How does a small helical protein grip a surface that mixes greasy patches with charged and polar groups? That is the problem posed by our target, a cupin type-2 domain-containing protein from Desulfitibacter. The site has proline-rich loops beside strands bearing leucine and phenylalanine, with arginines and histidines among them. A binder has to cover the nonpolar parts while leaving the polar ones with partners or access to water.

Here is the target: MVKTVDIKNVEWRPHPNPKCVKTYLKPLLTPADDPNLRTALMKIEPGGIIPAHTHETLEFFYFLEGEGIMTKGKVEEKAVPGQGVNVPLGITHGLKNETLYDLVFLSCFAPGNK

And here is our starting minibinder, 93 residues long: SPDEDYYEALMGLAERLERAARDKRVFDAFFRDFKRALREARRGRSPKRSMRAALRRAMPELERRIRRSGPADARAARRILRALSDFLYFYPS

A model of the two together, with the target as the first chain:
Amino acid sequence: MVKTVDIKNVEWRPHPNPKCVKTYLKPLLTPADDPNLRTALMKIEPGGIIPAHTHETLEFFYFLEGEGIMTKGKVEEKAVPGQGVNVPLGITHGLKNETLYDLVFLSCFAPGNK
Amino acid sequence: SPDEDYYEALMGLAERLERAARDKRVFDAFFRDFKRALREARRGRSPKRSMRAALRRAMPELERRIRRSGPADARAARRILRALSDFLYFYPS
């Protein structure tokens, strides 16, 4: 089905992982829409963190607002608006917001049903 | 461990959803069966994968159990389904 999602019509929901601190998501595409891709707009408030982890899906982040520190394997890098970052299968990654402003980014996962 | 973290998070979610729905008896059997499936999956050879499979099966099972229920039950079930779906797809696997 063809779908348009206006983020003003989607509420911020707490990240379902309790170890993610001050982190929220707005699901955009889910497996109910398409099994090949799932996406969410993500927000990490000041002091928030998505702890370093791995997963069985490919992941792509695109940063929209604010700044953060991204773990990519063994390296930390600054995350800034306009950056797109891929995370190959099995690569450890995490994200933290040590700034005073919200960090907002788009997360894309493929395939969407894993 | 990651498997135990996953179990604690998902069982905790199930218990919170059950408490929120305790005034609607139609969900009692669903939560009992779902929590049992999670405990069984925890003991398996691939606990996280098995718990994810149990979660994937639980959502259509809930839909079936409420198919002929009234609007209030349907609204409560949709909130439960949303929370389970968010967990399945946005808790890192």

Every structure and binding outcome here is a computer prediction, and none comes from an experiment.

At the start, much of the interface comes from the binder's fourth helix and its tail. Binder F87, F90 and Y91 gather around target P16, and binder Y89 reaches target P31 and R38. Salt bridges join binder D5 to target K19 and binder D86 to target R13. Each variant is made from the current lead and compared with it.

## Variant 1: F87W

We begin in the fourth helix, where binder F87 rests against target P16. Tryptophan here is predicted to be very harmful, and we keep the starting design. The variant has no reliable placement on the target. Aromatic rings generally pair well with proline, but the larger indole may not fit this space.

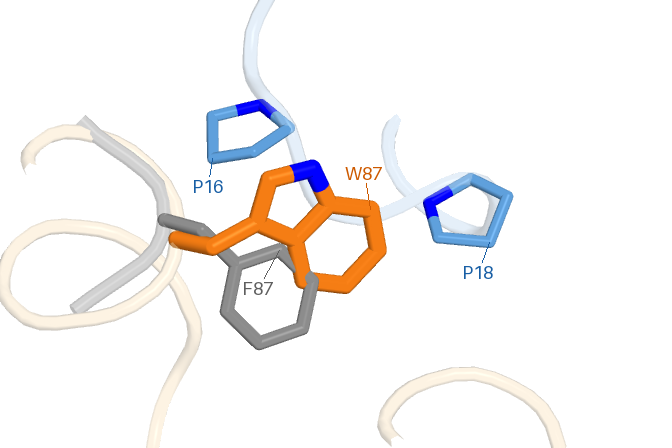
F87W beside target P16 and P18, with the old side chain in gray, the new one in orange and target residues in blue. The close-ups each come from a single predicted structure, whose polar contacts are dashed; the text follows the consensus of the predictions, so the two can differ.

## Variant 2: P92F

Now to the binder's tail, where P92 touches target N17 and H53. The change to phenylalanine is predicted to be helpful, and this becomes the current lead. F92 keeps those neighbors and adds target H15, C20 and I50, while binder Y89 picks up target T30. The larger ring probably covers surface that proline cannot reach.

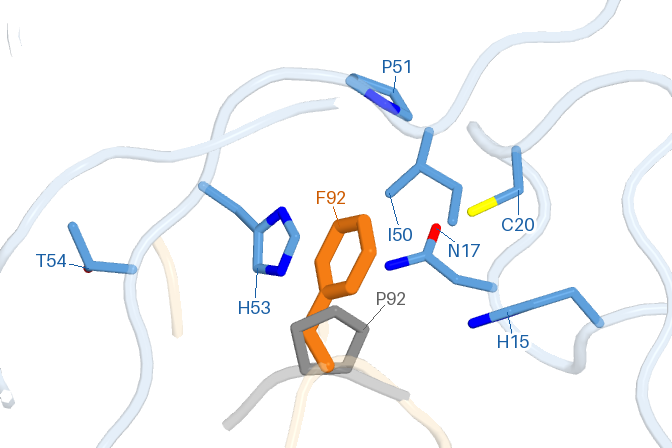
P92F among target H15, N17, C20, I50 and H53.

## Variant 3: R52Q+F87Q

Binder R52, in the third helix, only grazes target N113 and K114, while binder F87 lies on target P16. Making both glutamine is predicted to be strongly harmful, so the lead stands. No convincing complex emerges. A polar amide is plausibly a poor cover for proline, though we cannot separate the two edits.

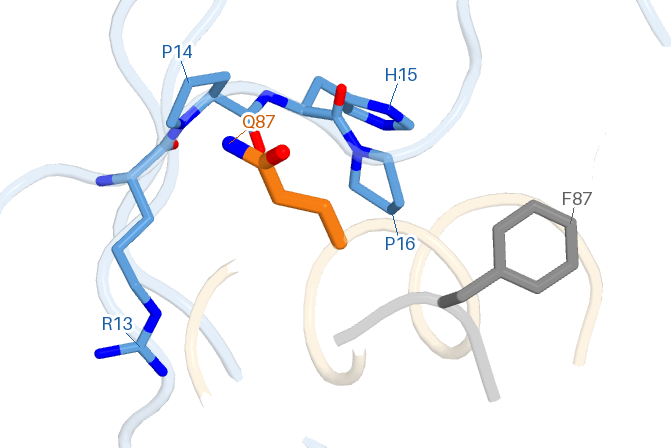
F87Q superimposed on the earlier design's pose, with target R13, P14, H15 and P16.

## Variant 4: F87Y

What if binder F87 keeps the ring that meets target P16 and just gains a hydroxyl? That edit is predicted to be very harmful, and it is dropped. The binder's position becomes uncertain. Together with tryptophan, this suggests a snug, nonpolar spot with little tolerance for extra bulk or polarity.

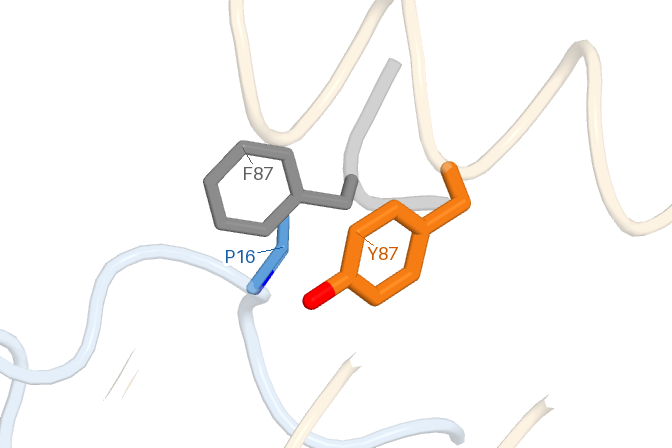
F87Y next to target P16.

## Variant 5: P2K+K48I

Binder P2 is in the first helix and K48 in the third, and neither has a consistent partner on the target. Together, the edits are predicted to be helpful, and both go forward.

K2 brushes target T54, while I48 makes no lasting contact. Elsewhere, backbone hydrogen bonds appear from binder F90 and S93 to target H15, and from binder F92 to target H53. In exchange, F92 stops leaning on target H15 and N17, and binder Y89 leaves target T30. The benefit may come from this resettling of the tail, but neither edit can take the credit alone.

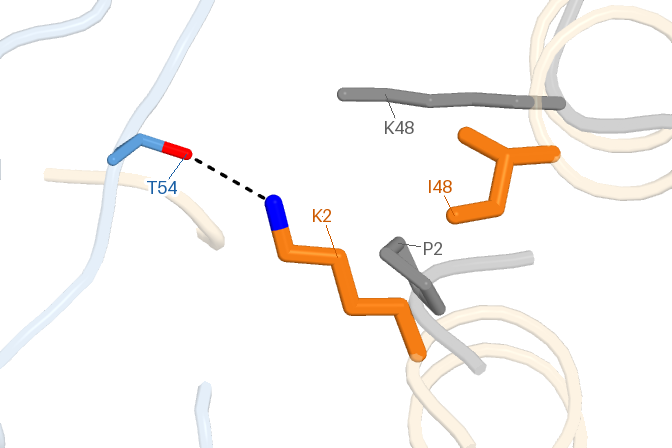
P2K+K48I, shown with target T54.

## Variant 6: D86T+F90Y

In the fourth helix, binder D86 pairs with target R13. Binder F90 nestles among target P16, L25, P27, R38, T39, A40 and F109, with a backbone hydrogen bond to H15. Editing both is predicted to be severely harmful, and the lead is unchanged. We get no trustworthy arrangement of the two proteins. Threonine cannot form the salt bridge, and tyrosine brings a hydroxyl into largely nonpolar surroundings, so either could be responsible.

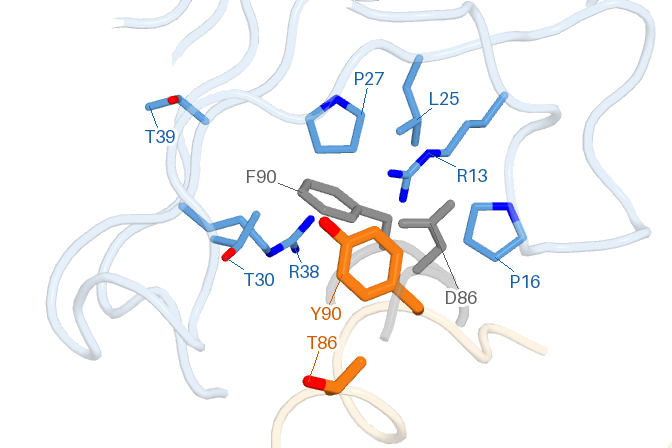
D86T+F90Y with target R13, P16, L25, P27 and R38.

## Variant 7: K24F+S93T

Binder K24 sits in a loop without a regular target contact. S93, the binder's terminal residue, touches target F109 and makes a backbone hydrogen bond to target H15. This pair is predicted to be very harmful, and we leave it behind. The binder docks differently, with neither new residue engaging the target steadily. Threonine's extra methyl might crowd the tail, although K24F could also contribute.

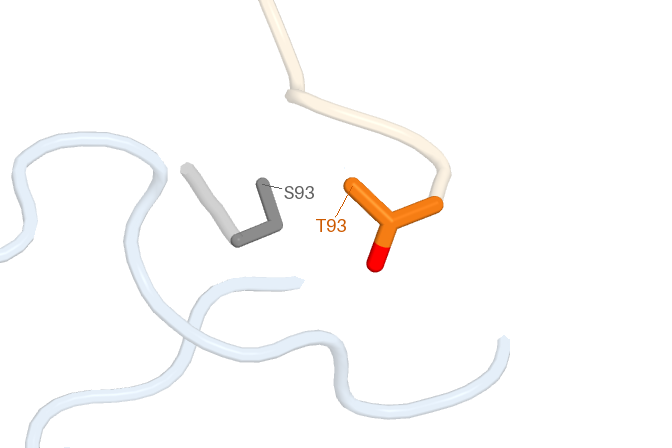
S93T, with the earlier binder superimposed on the variant's pose.

## Variant 8: Y91P

Binder Y91, in the tail, lies along target P16 and N17. Proline in its place is predicted to be highly harmful, so tyrosine stays. No dependable binding position is found. Proline removes both the aromatic ring and the backbone NH, and it may force the tail into an unsuitable shape.

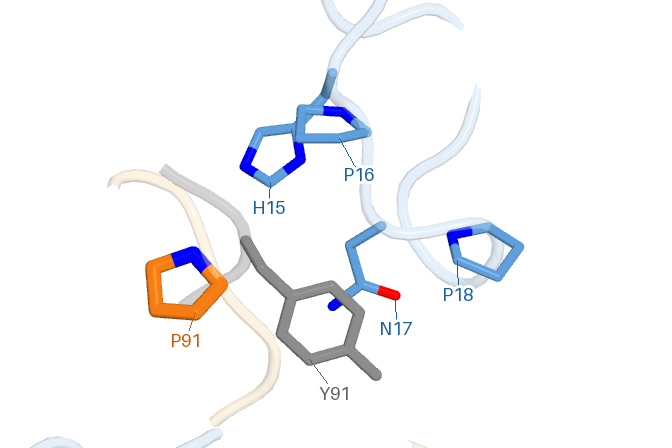
Y91P alongside target H15, P16, N17 and P18.

## Variant 9: F87M

Here binder F87, on target P16, becomes a flexible but still nonpolar methionine. The edit is predicted to be harmful, though less drastically than the earlier replacements, and it is not kept.

M87 still meets P16. Binder D86, Y91 and F92 gain contacts with target P16, P18 and H15, respectively. However, binder D5 loses its salt bridge to target K19, and binder A9 and F90 lose target P18 and P27. Nonpolar character seems to preserve the docking, while the flat ring probably seats it better.

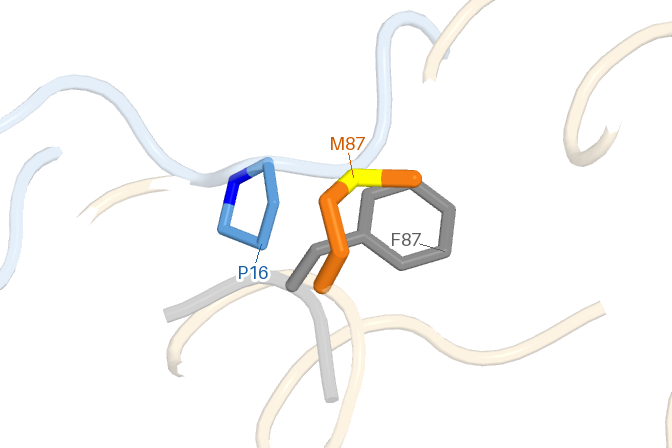
F87M with target P16.

## Variant 10: F90H

Now binder F90 changes alone, in its hollow lined by target P16, L25, P27, F109 and their neighbors. Histidine is predicted to be very harmful, and the lead holds. The binder shifts, leaving H90 against target P14 instead. The tail loses its backbone hydrogen bonds to target H15 and H53, along with its contact with F109. A smaller, more polar ring is likely a poor match for that greasy hollow.

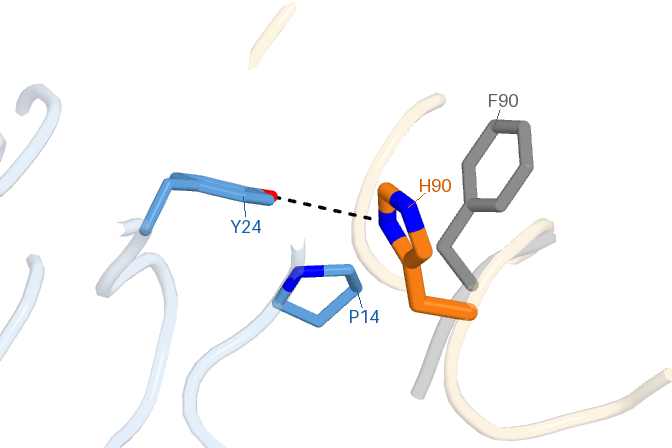
F90H with target P14 and Y24, the earlier binder superimposed on the variant's pose.

## Variant 11: D33R+Y89I

Binder D33, in the second helix, has no stable target contact. Binder Y89, in the fourth, rests on target P31 and R38 and makes a backbone hydrogen bond to R38. The combination is predicted to be helpful, and the current lead takes both edits.

I89 keeps P31 and the backbone bond, but no longer lies against R38. Binder S93 gains a hydrogen bond to that arginine, and binder K2 and R52 bond to the target backbone at T54 and N113, respectively. Meanwhile, binder R56 loses its bond to N113, and binder F90 loses its bond to target H15 and its contact with T39. Perhaps the smaller isoleucine lets nearby polar groups pair up better, but we cannot exclude an indirect effect of D33R.

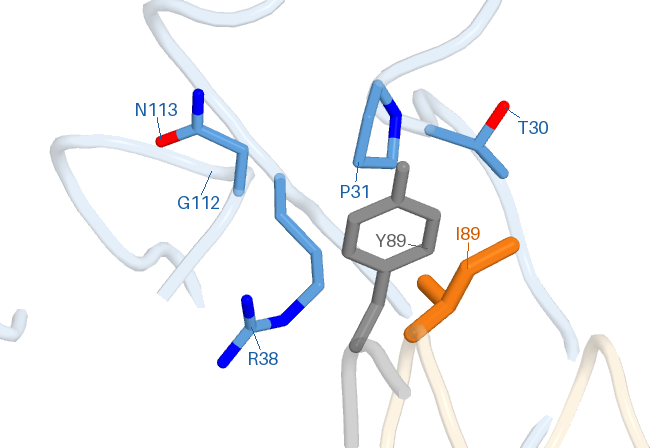
Y89I among target T30, P31, R38, G112 and N113.

## Variant 12: M51L+F87Y

Tyrosine again replaces binder F87 at target P16, now with an edit at M51, a third-helix residue with no steady partner on the target. The variant is predicted to be strongly harmful and is set aside. Its placement is unresolved, as with F87Y alone, so leucine apparently offers no rescue.

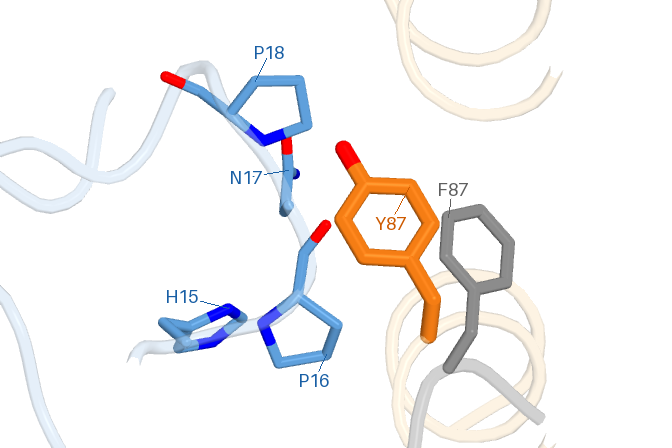
F87Y superimposed on the earlier design's pose, with target H15, P16, N17 and P18.

## Variant 13: A9V+F87Y

Binder A9, in the first helix, touches target P18, and binder F87 touches P16 in the same target loop. These edits together are predicted to be very harmful, and neither is retained. There is no credible complex to inspect. F87Y could account for that by itself, so we learn little about valine.

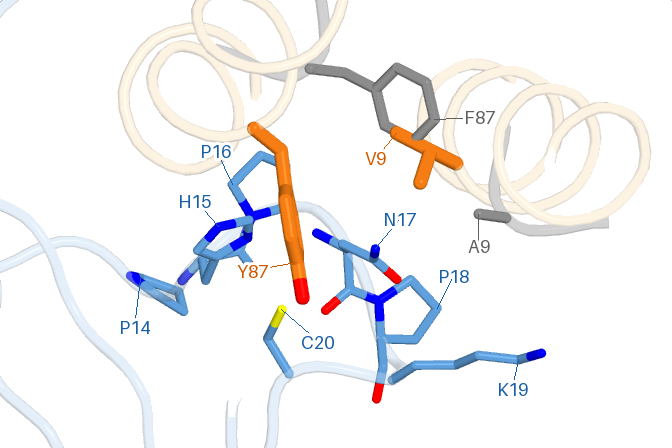
A9V+F87Y superimposed on the earlier design's pose, with target P14 through C20.

## Variant 14: A54V

Binder A54 lies in the third helix and makes no persistent contact with the target. Valine there is predicted to be severely harmful, so we keep alanine. The binder no longer docks in a well-defined way. Interface contacts do not explain this, although a branched side chain might disturb how the binder's helices fit together.

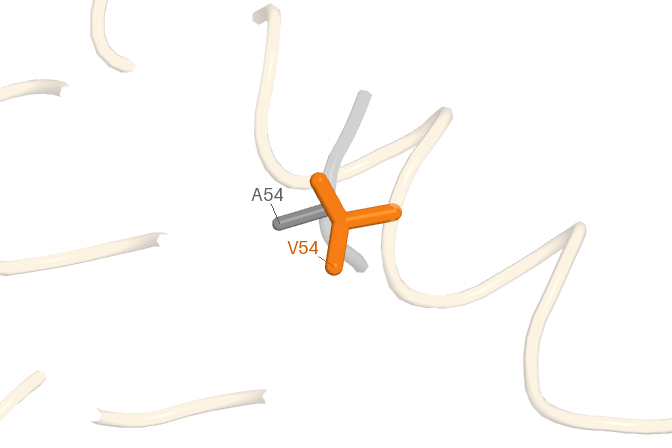
A54V superimposed on the earlier design's pose.

## Variant 15: A9V

Now we isolate the edit at binder A9, the neighbor of target P18. On its own it is predicted to be harmful, though less so than with F87Y, and the lead stays. V9 still touches P18, so the contacts offer no clear cause. Alanine may suit the close approach better, and it generally favors a helix more than valine does.

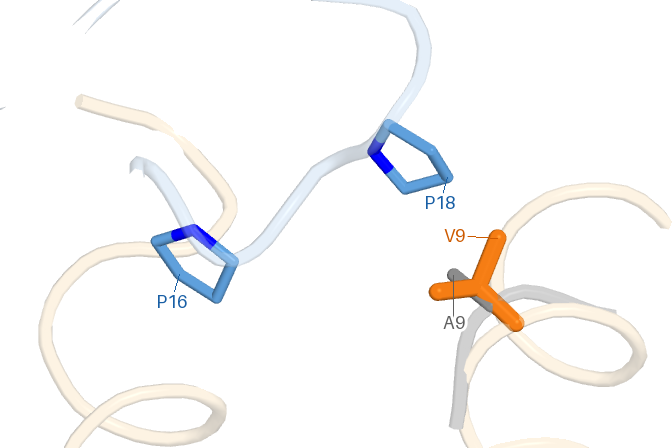
A9V near target P16 and P18.

## Variant 16: A9V+R82L

The same edit beside target P18 now comes with one at binder R82, which lies in the fourth helix against the similarly charged target R13. The pair is predicted to be very harmful and is discarded. The binder cannot be placed with confidence. Removing a repulsion sounds attractive, but R82 may supply useful packing or steady binder D86. Without R82L alone, that remains a guess.

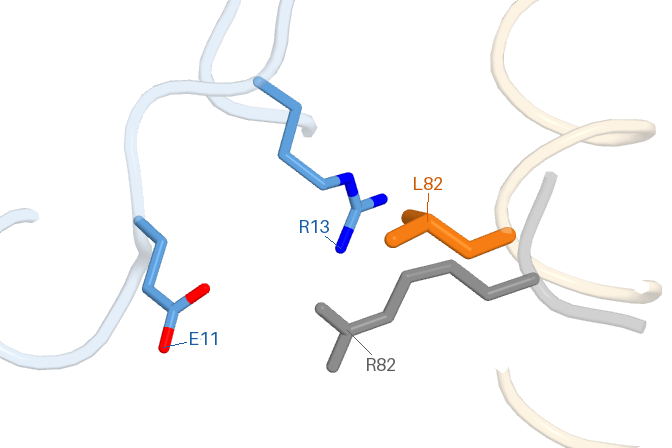
R82L superimposed on the earlier design's pose, with target E11 and R13.

## Variant 17: R68T

Binder R68, in the third helix, has no consistent contact with the target. Threonine is predicted to be highly harmful, and arginine remains. T68 has no regular target partner either, and binder I89 gains a contact with target T30, which does not explain the loss. Threonine's weaker preference for helices is one possibility.

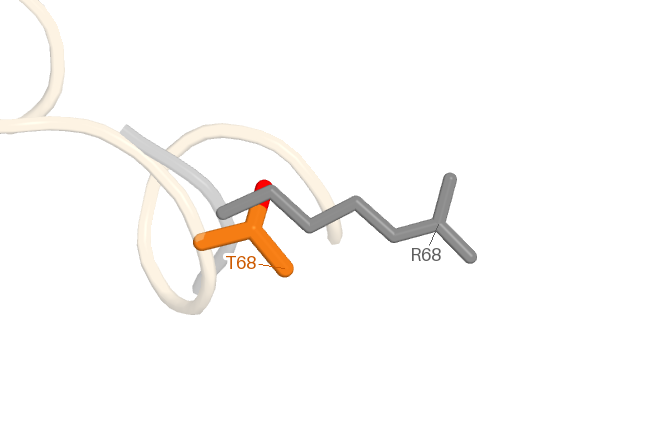
R68T, with the earlier binder superimposed on the variant's pose.

## What the target asks of a binder

Our best design is variant 11, carrying P2K+D33R+K48I+Y89I+P92F. It is predicted to be far better than the start, with a confidently modelled interface.

Here is its sequence: SKDEDYYEALMGLAERLERAARDKRVFDAFFRRFKRALREARRGRSPIRSMRAALRRAMPELERRIRRSGPADARAARRILRALSDFLIFYFS

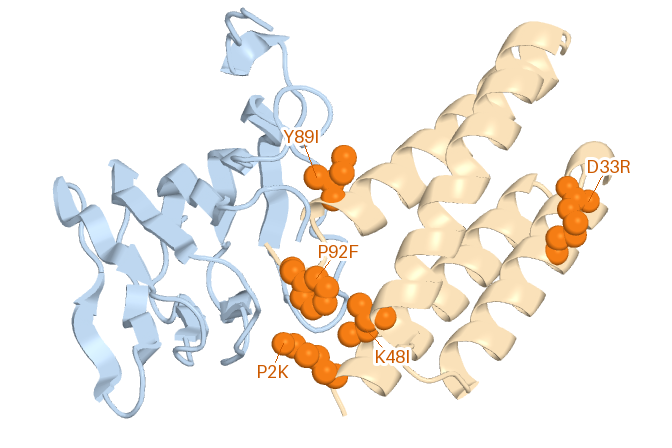
The whole final complex, with the target in pale blue, the binder in pale orange and side chains that differ from the start as orange spheres.

So what do the predictions favor? At the center, they favor phenylalanine at binder positions 87 and 90, the first against target P16 and the second among target P16, L25, P27 and R38. In the tail they favor aromatic residues, Y91 and F92, which end up against target N17 and H55, although F92's partners vary between designs. Binder S93 adds hydrogen bonds to target H15 and R38.

Around that center, the best design keeps a small A9 against target P18, and acidic D5 and D86 opposite target K19 and R13. It also puts a compact, nonpolar I89 on target P31 and K2 by target T54, though each arrived with a second edit.

The predictions argue against extra bulk, polarity or flexibility at binder position 87, a polar ring at 90, proline at 91 and valine at 9. They also disfavor valine at 54 and threonine at 68, so even positions without a steady target contact need care.